# Reading a nanobody interface on a bacterial plasmid stabilization protein

The most distinctive residue of this site is a tryptophan on a strand of the target, the plasmid stabilization protein from Bacteria. A large, flat, mostly greasy side chain like this gives a binder a broad surface to press against.

Target sequence: MKWTIHIVKQAGKTLWRIPQKDRGYILHALQEMERDPFGGDVEWLKDQPATFRRRVGNWRILFDAAAKNRVIIILDIKRRVSKTY

Starting nanobody: QVQLVESGGGLVQPGGSLRLSCAASGFTSSIDSMGWYRQAPGKQRELVARFISPSLTNYADSVKGRFTISGDNAKNTVYLQMNSLKPEDTAVYYCNAVRYVLVGDITKVQYWGQGTQVTVSS

Modelled complex:
């Protein structure tokens, strides 16, 4: 069964600013999510606006699932923070 | 419009069990997920468990293995089976429901119940 990927406006703007090579990896991950949104490197988040995080190399895709309509909502795309302070 | 009604709270001894229920009514759109949060005196409200579908559930680490969330899609109801209860489980438990408005830039809408007290004490 397929899921519809909906990228919110701000996440779409971020995606276009990501270097082309990394953007290709992220787009591939989004395509995989159409078939299996939870099969990749996905973590449930606590105390954050998004419910899920998928890791793609040094990038994180933050998303929610509107499961009744089988829509995956891409809320943000962030680069990994390499240090804890 | 949307109303969430919790039930099943109460006083129980350590090691005991309780089953919470939450029924959603008055909605005109689908509910995308339901969950349970709890708040103990002087603490922040925390997620206990979330139900998106029978195969897509999550739990706080502190309750994993002891609590089970389940749902009845036909009745817009979510349940929390709480086993092996401990004094630290004492809190007001709140039902939460989430839906997404899928028009324009998607909006997350949350609904909260009034809460039901769970007290685990000798």
């Amino acid at each position: 069964m397929k899921w519809t990927i909906h990228i919110v406006k701000q996440a779409g703007k971020t995606l276009w600013r990501i270097p082309q090579k990394d953007r290709g990896y992220i787009l591939h991950a989004l395509q995989e999510m159409e078939r299996d949104p939870f099969g990749g490197d996905v973590e449930w988040l606590k105390d954050q606006p998004a419910t899920f995080r998928r890791r793609v190399g040094n990038w994180r895709i933050l998303f929610d699932a509107a499961a009744k309509n089988r829509v995956i909502i891409i809320l943000d795309i962030k680069r990994r923070v390499s240090k804890t302070y | 419009q949307v109303q969430l009604v919790e039930s099943g709270g109460g006083l129980v001894q350590p090691g005991g069990s309780l089953r919470l229920s939450c029924a959603a009514s008055g909605f005109t759109s689908s509910i995308d997920s339901m969950g349970w949060y709890r708040q103990a005196p002087g603490k922040q409200r925390e997620l206990v468990a979330r139900f998106i579908s029978p195969s897509l559930t999550n739990y706080a680490d502190s309750v994993k293995g002891r609590f089970t969330i389940s749902g009845d899609n036909a009745k817009n109801t979510v349940y929390l089976q709480m086993n092996s209860l401990k004094p630290e489980d004492t809190a007001v438990y709140y039902c939460n429901a989430v839906r997404y408005v899928l028009v324009g830039d998607i909006t997350k809408v949350q609904y909260w119940g009034q809460g039901t007290q769970v007290t685990v004490s000798s």

Residues are numbered sequentially along each chain, not by an antibody scheme. The tryptophan is target W44. In the starting model, four residues of the binder's second loop (CDR2) rested against it: R50, I52, L56 and N58. CDR1 reached the target's A66, K68 and neighboring backbone through S30 and D32. In CDR3, Y100 hydrogen-bonded to target D64, L102 lay on N69, D105 held the backbone of K9, and I106 sat against H6 and I73.

Both the structures and the effects on binding were computed from models, and none has been tested by experiment. Each variant below is compared with the template, the best design up to that point.

## 1. Positions 50, 100 and 104

The first variant joined three mutations: R to F at position 50, Y to L at position 100, and G to H at position 104. It was much less likely to bind, by the model, so the template stayed as it was. In the template, R50 lay on target W44, while Y100 hydrogen-bonded to D64 and covered A66 and I73. The model could not place the variant reliably, so its new contacts cannot be read. One plausible factor is that leucine cannot replace tyrosine's hydrogen bond, but the three mutations were not separated.

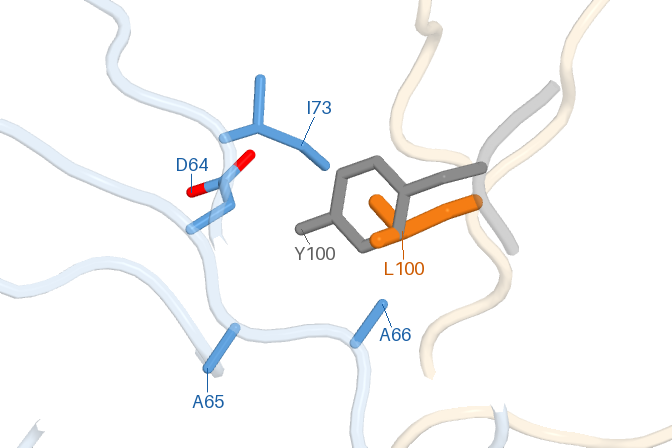
Y to L at position 100, with the old side chain in gray, the new one in orange, and target residues D64, A65, A66 and I73 in blue. Only one of the repeated predictions is pictured each time, with dashes for its possible hydrogen bonds; the text follows the consensus of the predictions, so the two can differ.

## 2. Positions 31 and 100

Next came I to L at position 31 in CDR1 and Y to R at position 100 in CDR3. By the model, this pair was much less likely to bind, and the template was kept. I31 had only grazed target K68, whereas Y100 was a central contact. Arginine's positive charge might seem a good match for the negative charge of D64, yet no dependable placement emerged. Perhaps the aromatic ring, which arginine lacks, matters here as well as the polar contact.

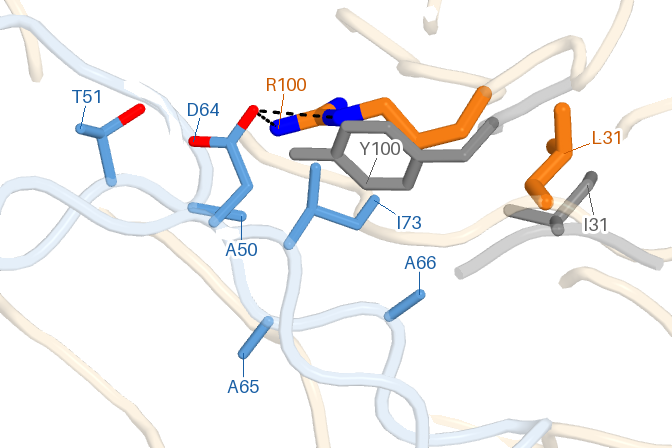
Y to R at position 100 and I to L at position 31, near target residues A50, T51, D64, A65, A66 and I73.

## 3. Positions 56 and 109

This variant carried L to I at position 56 in CDR2 and V to I at position 109 in CDR3. It was less likely to bind, by the model, and was not carried forward. L56 had touched both F38 and W44 of the target; I56 kept F38 but lost W44. Position 109 had no steady target contact before or after. The lost tryptophan contact may have contributed, as isoleucine's differently branched side chain fills space differently.

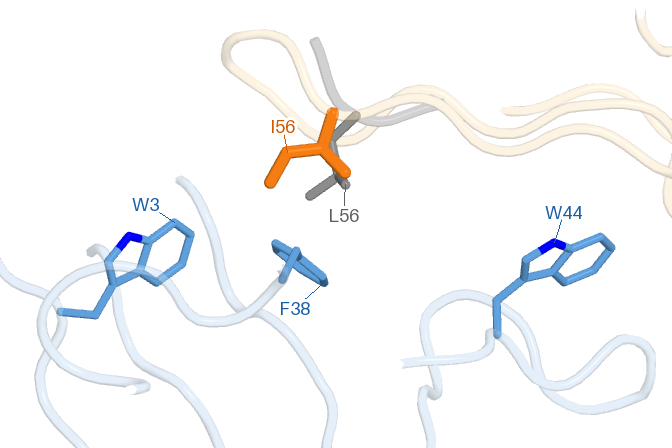
L to I at position 56, beside target residues W3, F38 and W44.

## 4. Positions 32 and 52

Two mutations were made here: D to Q at position 32 in CDR1 and I to W at position 52 in CDR2. The result was much less likely to bind, by the model, leaving the template in place. D32's side chain had hydrogen-bonded to the backbone of target A67 and K68, and I52 had nestled against W44 and F52. The variant's pose was too uncertain to show what replaced these contacts. Tryptophan is far bulkier than isoleucine, so crowding is a possible reason.

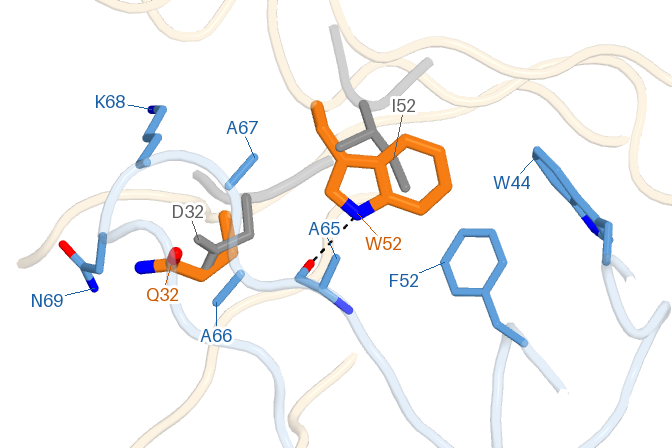
I to W at position 52 and D to Q at position 32, near target residues W44, F52, A65, A66, A67, K68 and N69.

## 5. Positions 102 and 104

Both mutations fell in CDR3: L to H at position 102 and G to W at position 104. By the model, the variant was much less likely to bind, and the template did not change. L102 had rested on target N69, while G104 made only slight contact with H6. Again the modeled pose was unreliable, so the contacts cannot explain the result. A large ring in place of glycine, which has no side chain, may have disturbed the loop.

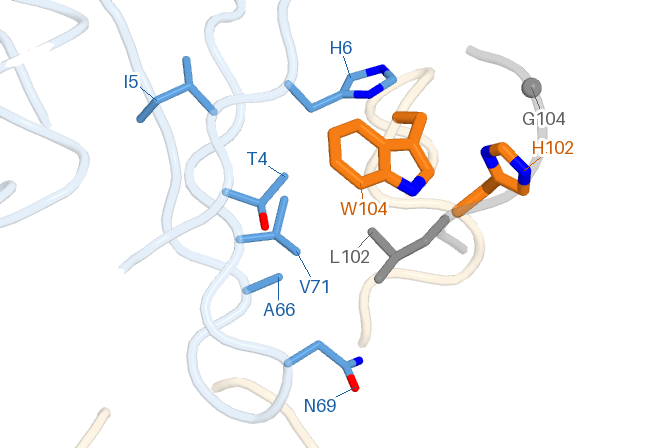
G to W at position 104 and L to H at position 102, with the variant laid onto the earlier design's pose, near target residues T4, I5, H6, A66, N69 and V71.

## 6. Positions 58, 105 and 106

This variant combined N to R at position 58 in CDR2 with D to N at position 105 and I to R at position 106 in CDR3. It proved less likely to bind, by the model, so the earlier template remained. R58 gained hydrogen bonds to the backbone of target W44 and L45, and R50 gained one to the backbone of P49. Meanwhile, N105 lost the K9 contact, R106 lost H6 and I73, and the whole pose shifted. A charged arginine is probably a poor substitute for isoleucine against greasy I73.

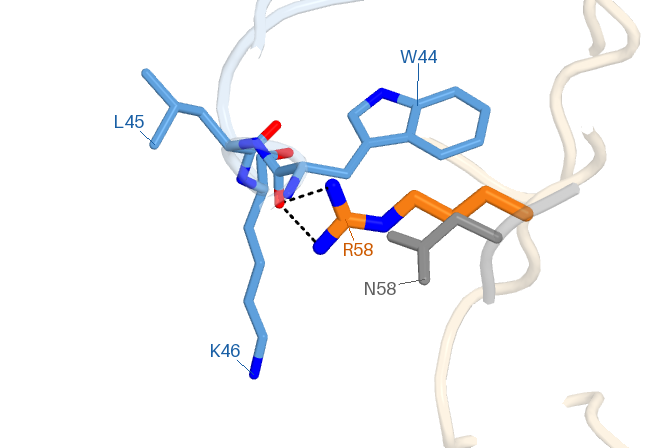
N to R at position 58, beside target residues W44, L45 and K46.

## 7. Positions 101 and 106

Here V became Q at position 101 and I became Y at position 106, both in CDR3. The variant was more likely to bind, by the model, and became the new template with both mutations. Q101, like V101, had no steady target contact. Y106 gave up H6 but kept I73, added V8 and L75, and hydrogen-bonded to D64. Nearby, L102 moved from N69 to V71 and I73. Tyrosine's ring and hydroxyl may suit this mixed greasy and polar patch, though Q101 was not tested separately.

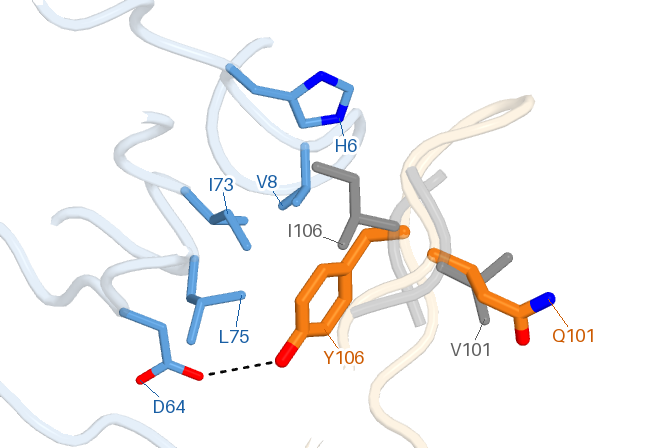
I to Y at position 106 and V to Q at position 101, near target residues H6, V8, D64, I73 and L75.

## 8. Positions 50, 58 and 100

Three mutations were introduced: R to M at position 50, N to L at position 58, and Y to V at position 100. This variant was much less likely to bind, by the model, and the template from variant 7 stood. R50 and N58 had both lain on target W44, and Y100 had engaged D64, A66 and I73. With no trustworthy placement, the new contacts are unknown. Valine offers neither the ring nor the hydroxyl of Y100, which may be part of the reason.

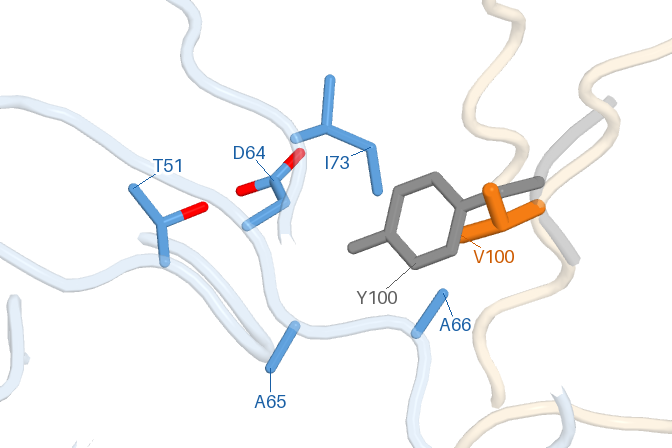
Y to V at position 100, near target residues T51, D64, A65, A66 and I73.

## 9. Positions 102 and 110

The mutations were L to R at position 102 and Q to N at position 110. Together they were less likely to bind, by the model, and neither was kept. L102 had covered target H6, V71 and I73; R102 only skimmed H6. Y106 moved onto H6 and V71 but left V8, and D105 let go of K9. Position 110 lacked a steady contact either way. Arginine's charge is a likely mismatch for greasy V71 and I73.

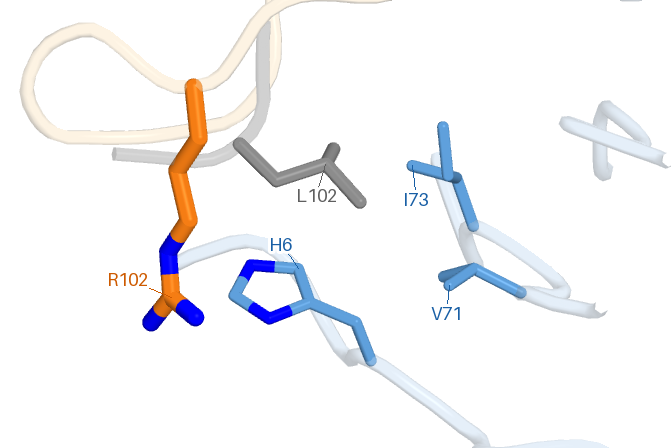
L to R at position 102, beside target residues H6, V71 and I73.

## 10. Positions 52 and 102

I to V at position 52 was paired with L to Y at position 102. The pair was less likely to bind, by the model, so the template was unchanged. V52 kept only faint contact with W44 and A67 and lost F52, while Y102 held H6 but not V71 or I73. Valine is one carbon shorter than isoleucine, which may explain its weaker grip. The shares of the two mutations cannot be separated.

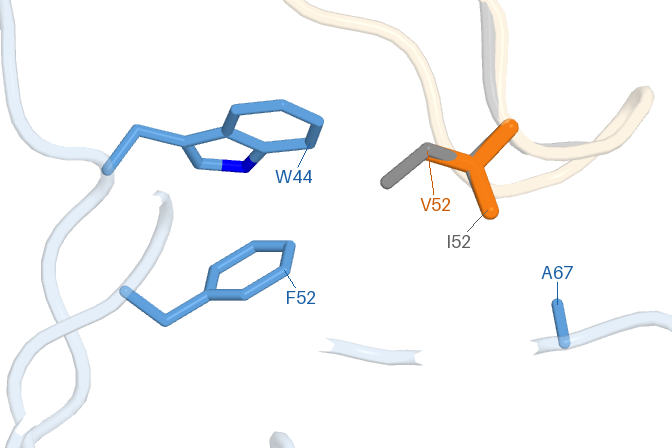
I to V at position 52, beside target residues W44, F52 and A67.

## 11. Positions 30, 104 and 105

This variant had S to N at position 30, G to V at position 104, and D to N at position 105. By the model it was much less likely to bind, and the template was retained. N30 actually gained a hydrogen bond to target N69. However, N105 lost every steady contact D105 had made with H6, V8 and K9. Asparagine is similar in size to aspartate but uncharged, so the missing negative charge near K9 may matter.

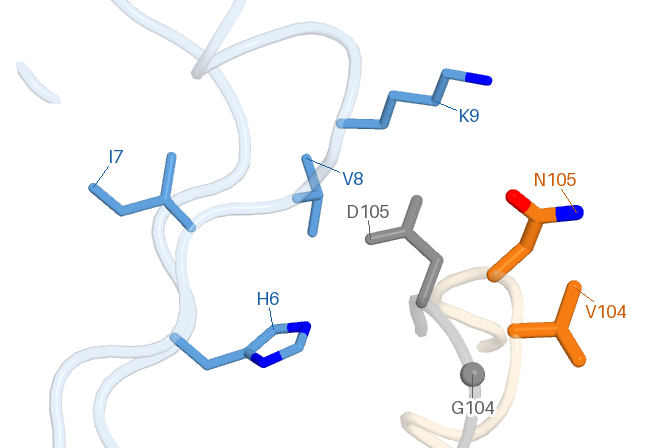
D to N at position 105 and G to V at position 104, near target residues H6, I7, V8 and K9.

## 12. Positions 58, 100 and 106

The mutations were N to I at position 58, Y to W at position 100, and Y to D at position 106. The variant was much less likely to bind, by the model, and was set aside. I58 kept W44 and added F52. W100 still touched D64 and I73, but without the hydrogen bond, and D106 left I73 and L75 for H6. The pose also shifted, pulling I52 off W44. Small, charged aspartate is probably a poor match for the greasy surface Y106 had covered.

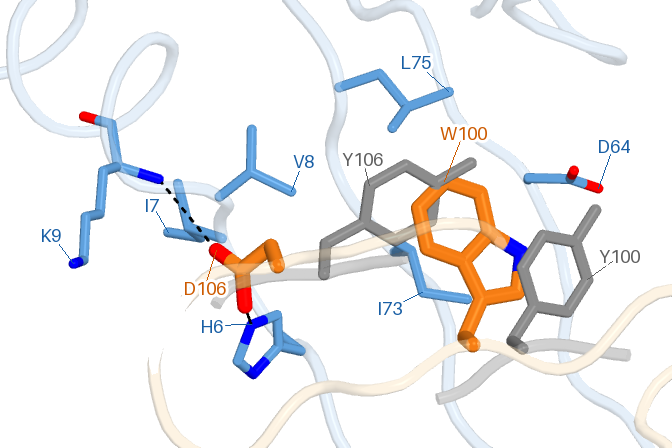
Y to W at position 100 and Y to D at position 106, near target residues H6, I7, V8, K9, D64, I73 and L75.

## 13. Positions 32 and 52

D to E at position 32 was combined with I to T at position 52. This too was much less likely to bind, by the model, and the template persisted. D32 had touched target A66, and I52 had covered W44 and F52. The variant had no reliable pose to compare. Threonine is more polar than isoleucine, a possible handicap beside two aromatic residues, but glutamate's extra length may also have played a part.

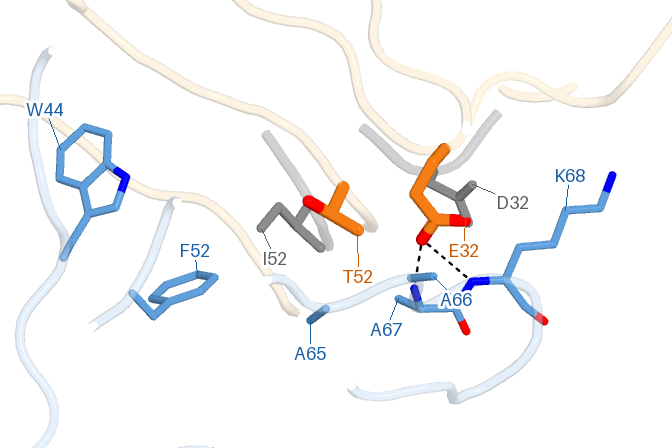
D to E at position 32 and I to T at position 52, near target residues W44, F52, A65, A66, A67 and K68.

## 14. Positions 30, 52 and 105

Three positions changed: S to T at 30, I to M at 52, and D to T at 105. The variant was much less likely to bind, by the model, and the template was left alone. T30 still lay on target K68. M52 kept F52 but traded W44 for A65 and A67, and T105 lost its steady contacts. In the shifted pose, K108 formed a salt bridge with D64. As with asparagine at 105, losing the negative charge may have hurt.

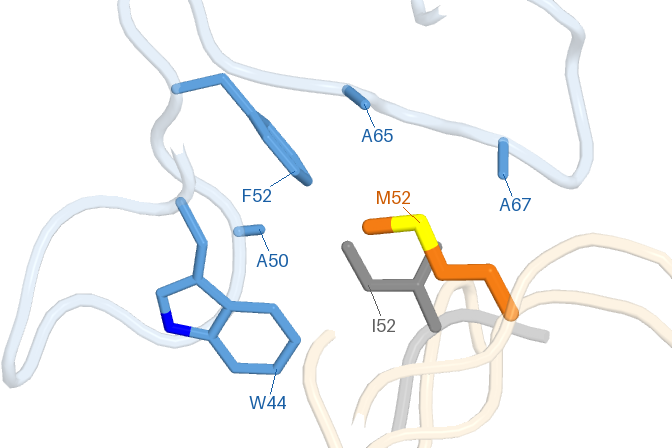
I to M at position 52, near target residues W44, A50, F52, A65 and A67.

## 15. Positions 57, 58 and 104

This variant placed K at position 57 in place of T, K at position 58 in place of N, and L at position 104 in place of G. It was much less likely to bind, by the model, so none of the three was adopted. K58 still rested on target W44, K57 grazed it as T57 had, and position 104 stayed free of steady contact. L102 lost V71, while N76 gained a hydrogen bond to K68. These modest changes do not explain so large a drop.

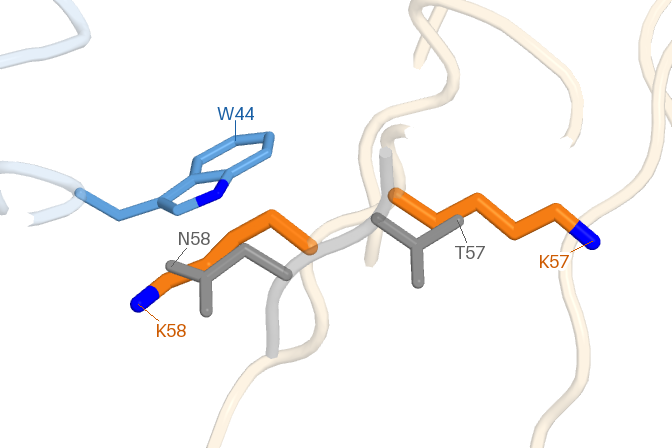
N to K at position 58 and T to K at position 57, beside target residue W44.

## 16. Positions 56, 58 and 103

The mutations were L to I at position 56, N to I at position 58, and V to G at position 103. The variant was more likely to bind, by the model, and all three joined the template. I56 touched W3 as well as F38, and I58 exchanged W44 for F38 and F52. The pose shifted: L47 now met W44, and Y37 met P49, while Y106 lost its hydrogen bond to D64. Greasy isoleucine probably suits the two phenylalanines better than polar asparagine. G103 had no steady contact, and its share is unknown.

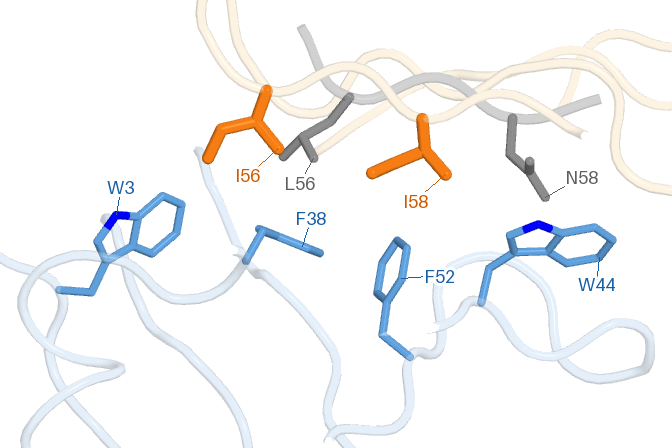
L to I at position 56 and N to I at position 58, near target residues W3, F38, W44 and F52.

## 17. Positions 33, 109 and 110

S to N at position 33 was joined by V to I at position 109 and Q to N at position 110. The trio was less likely to bind, by the model, and the template from variant 16 was kept. N33 gained a hydrogen bond to the backbone of target A65, but neighboring D32 lost A66 and the backbone of A67. N110 only brushed P49, where Q110 had sat firmly. Asparagine's shorter side chain may account for that weaker contact.

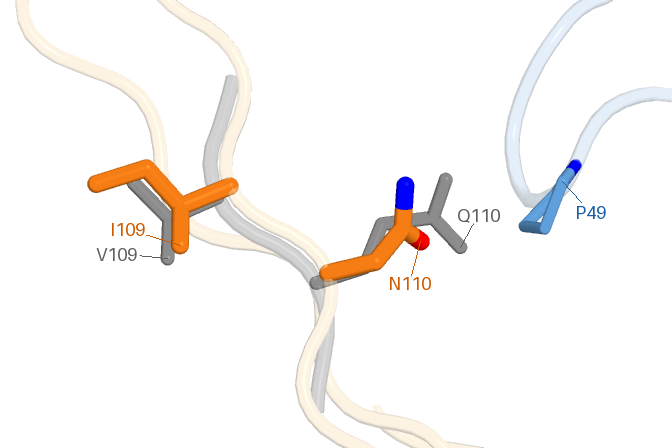
Q to N at position 110 and V to I at position 109, beside target residue P49.

## 18. Positions 33 and 110

This variant repeated S to N at position 33 and Q to N at position 110, leaving V109 in place. It was much less likely to bind, by the model, and the template again stayed. The listed contact changes matched those of variant 17: a new bond to A65, losses at D32, and a weaker hold on P49. I109 was therefore not needed for the decline, and the variant with it fared less badly. The contacts do not show why.

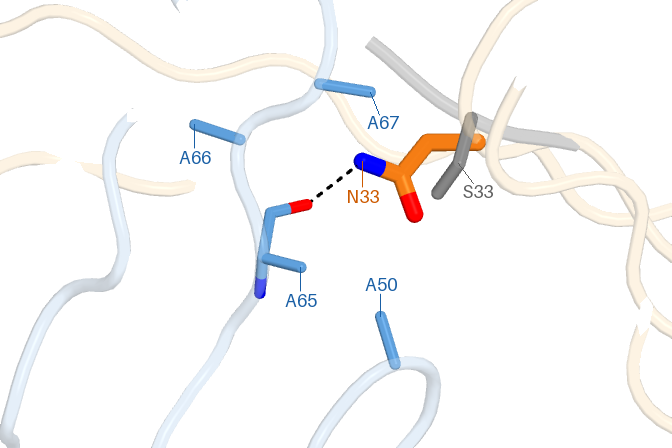
S to N at position 33, near target residues A50, A65, A66 and A67.

## The final design

The best design was the template from variant 16. It differs from the start by L56I, N58I, V101Q, V103G and I106Y, and is much more likely to bind than the start, by the model. Confidence in its predicted interface is moderate.

Final nanobody: QVQLVESGGGLVQPGGSLRLSCAASGFTSSIDSMGWYRQAPGKQRELVARFISPSITIYADSVKGRFTISGDNAKNTVYLQMNSLKPEDTAVYYCNAVRYQLGGDYTKVQYWGQGTQVTVSS

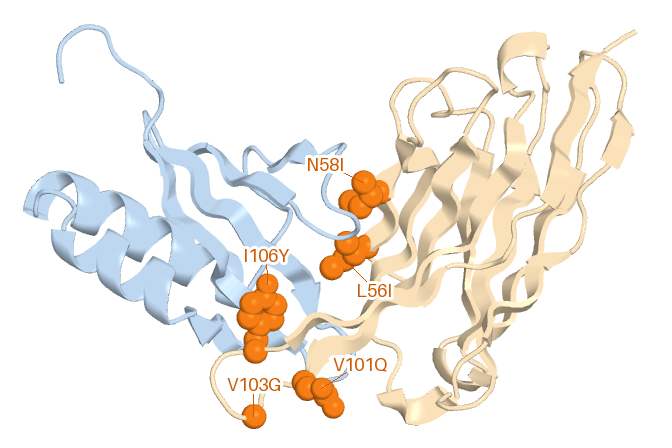
The whole final complex, with the target in pale blue, the binder in pale orange, and the side chains that differ from the start as orange spheres.

## What this target wants from a binder

The predictions favor a greasy CDR2 surface against the target's aromatic residues. In the final model, I52 meets F52, I56 meets W3 and F38, and I58 meets F38 and F52, while L47 and A60 cover W44. W, V, T and M at position 52 all came in weaker variants, though never alone. Context matters at 56 and 58: isoleucine at each appeared in both a losing and a winning combination.

In CDR3, the predictions favor tyrosine at 100, which joins an aromatic surface to a hydrogen bond with D64. L, R, V and W there all accompanied large declines. They also favor greasy leucine at 102, beside V71 and I73, and tyrosine at 106, beside V8, I73 and L75. Aspartate at 105 seems worth keeping near H6 and K9, since N and T both lost its contacts. K108 adds a charged partner for D64, and Q110 covers P49.

In CDR1, D32 holds the backbone of A67 and K68. Both longer substitutes, Q and E, did poorly, but each came with a change at 52.

What to avoid is charge against the greasy strand residues, loss of the negative charge at 105, and, more tentatively, any side chain at G104: H, W, V and L all appeared in much weaker variants. Finally, a new hydrogen bond is not enough by itself. N33 gained one, yet both variants carrying it were predicted to bind less well.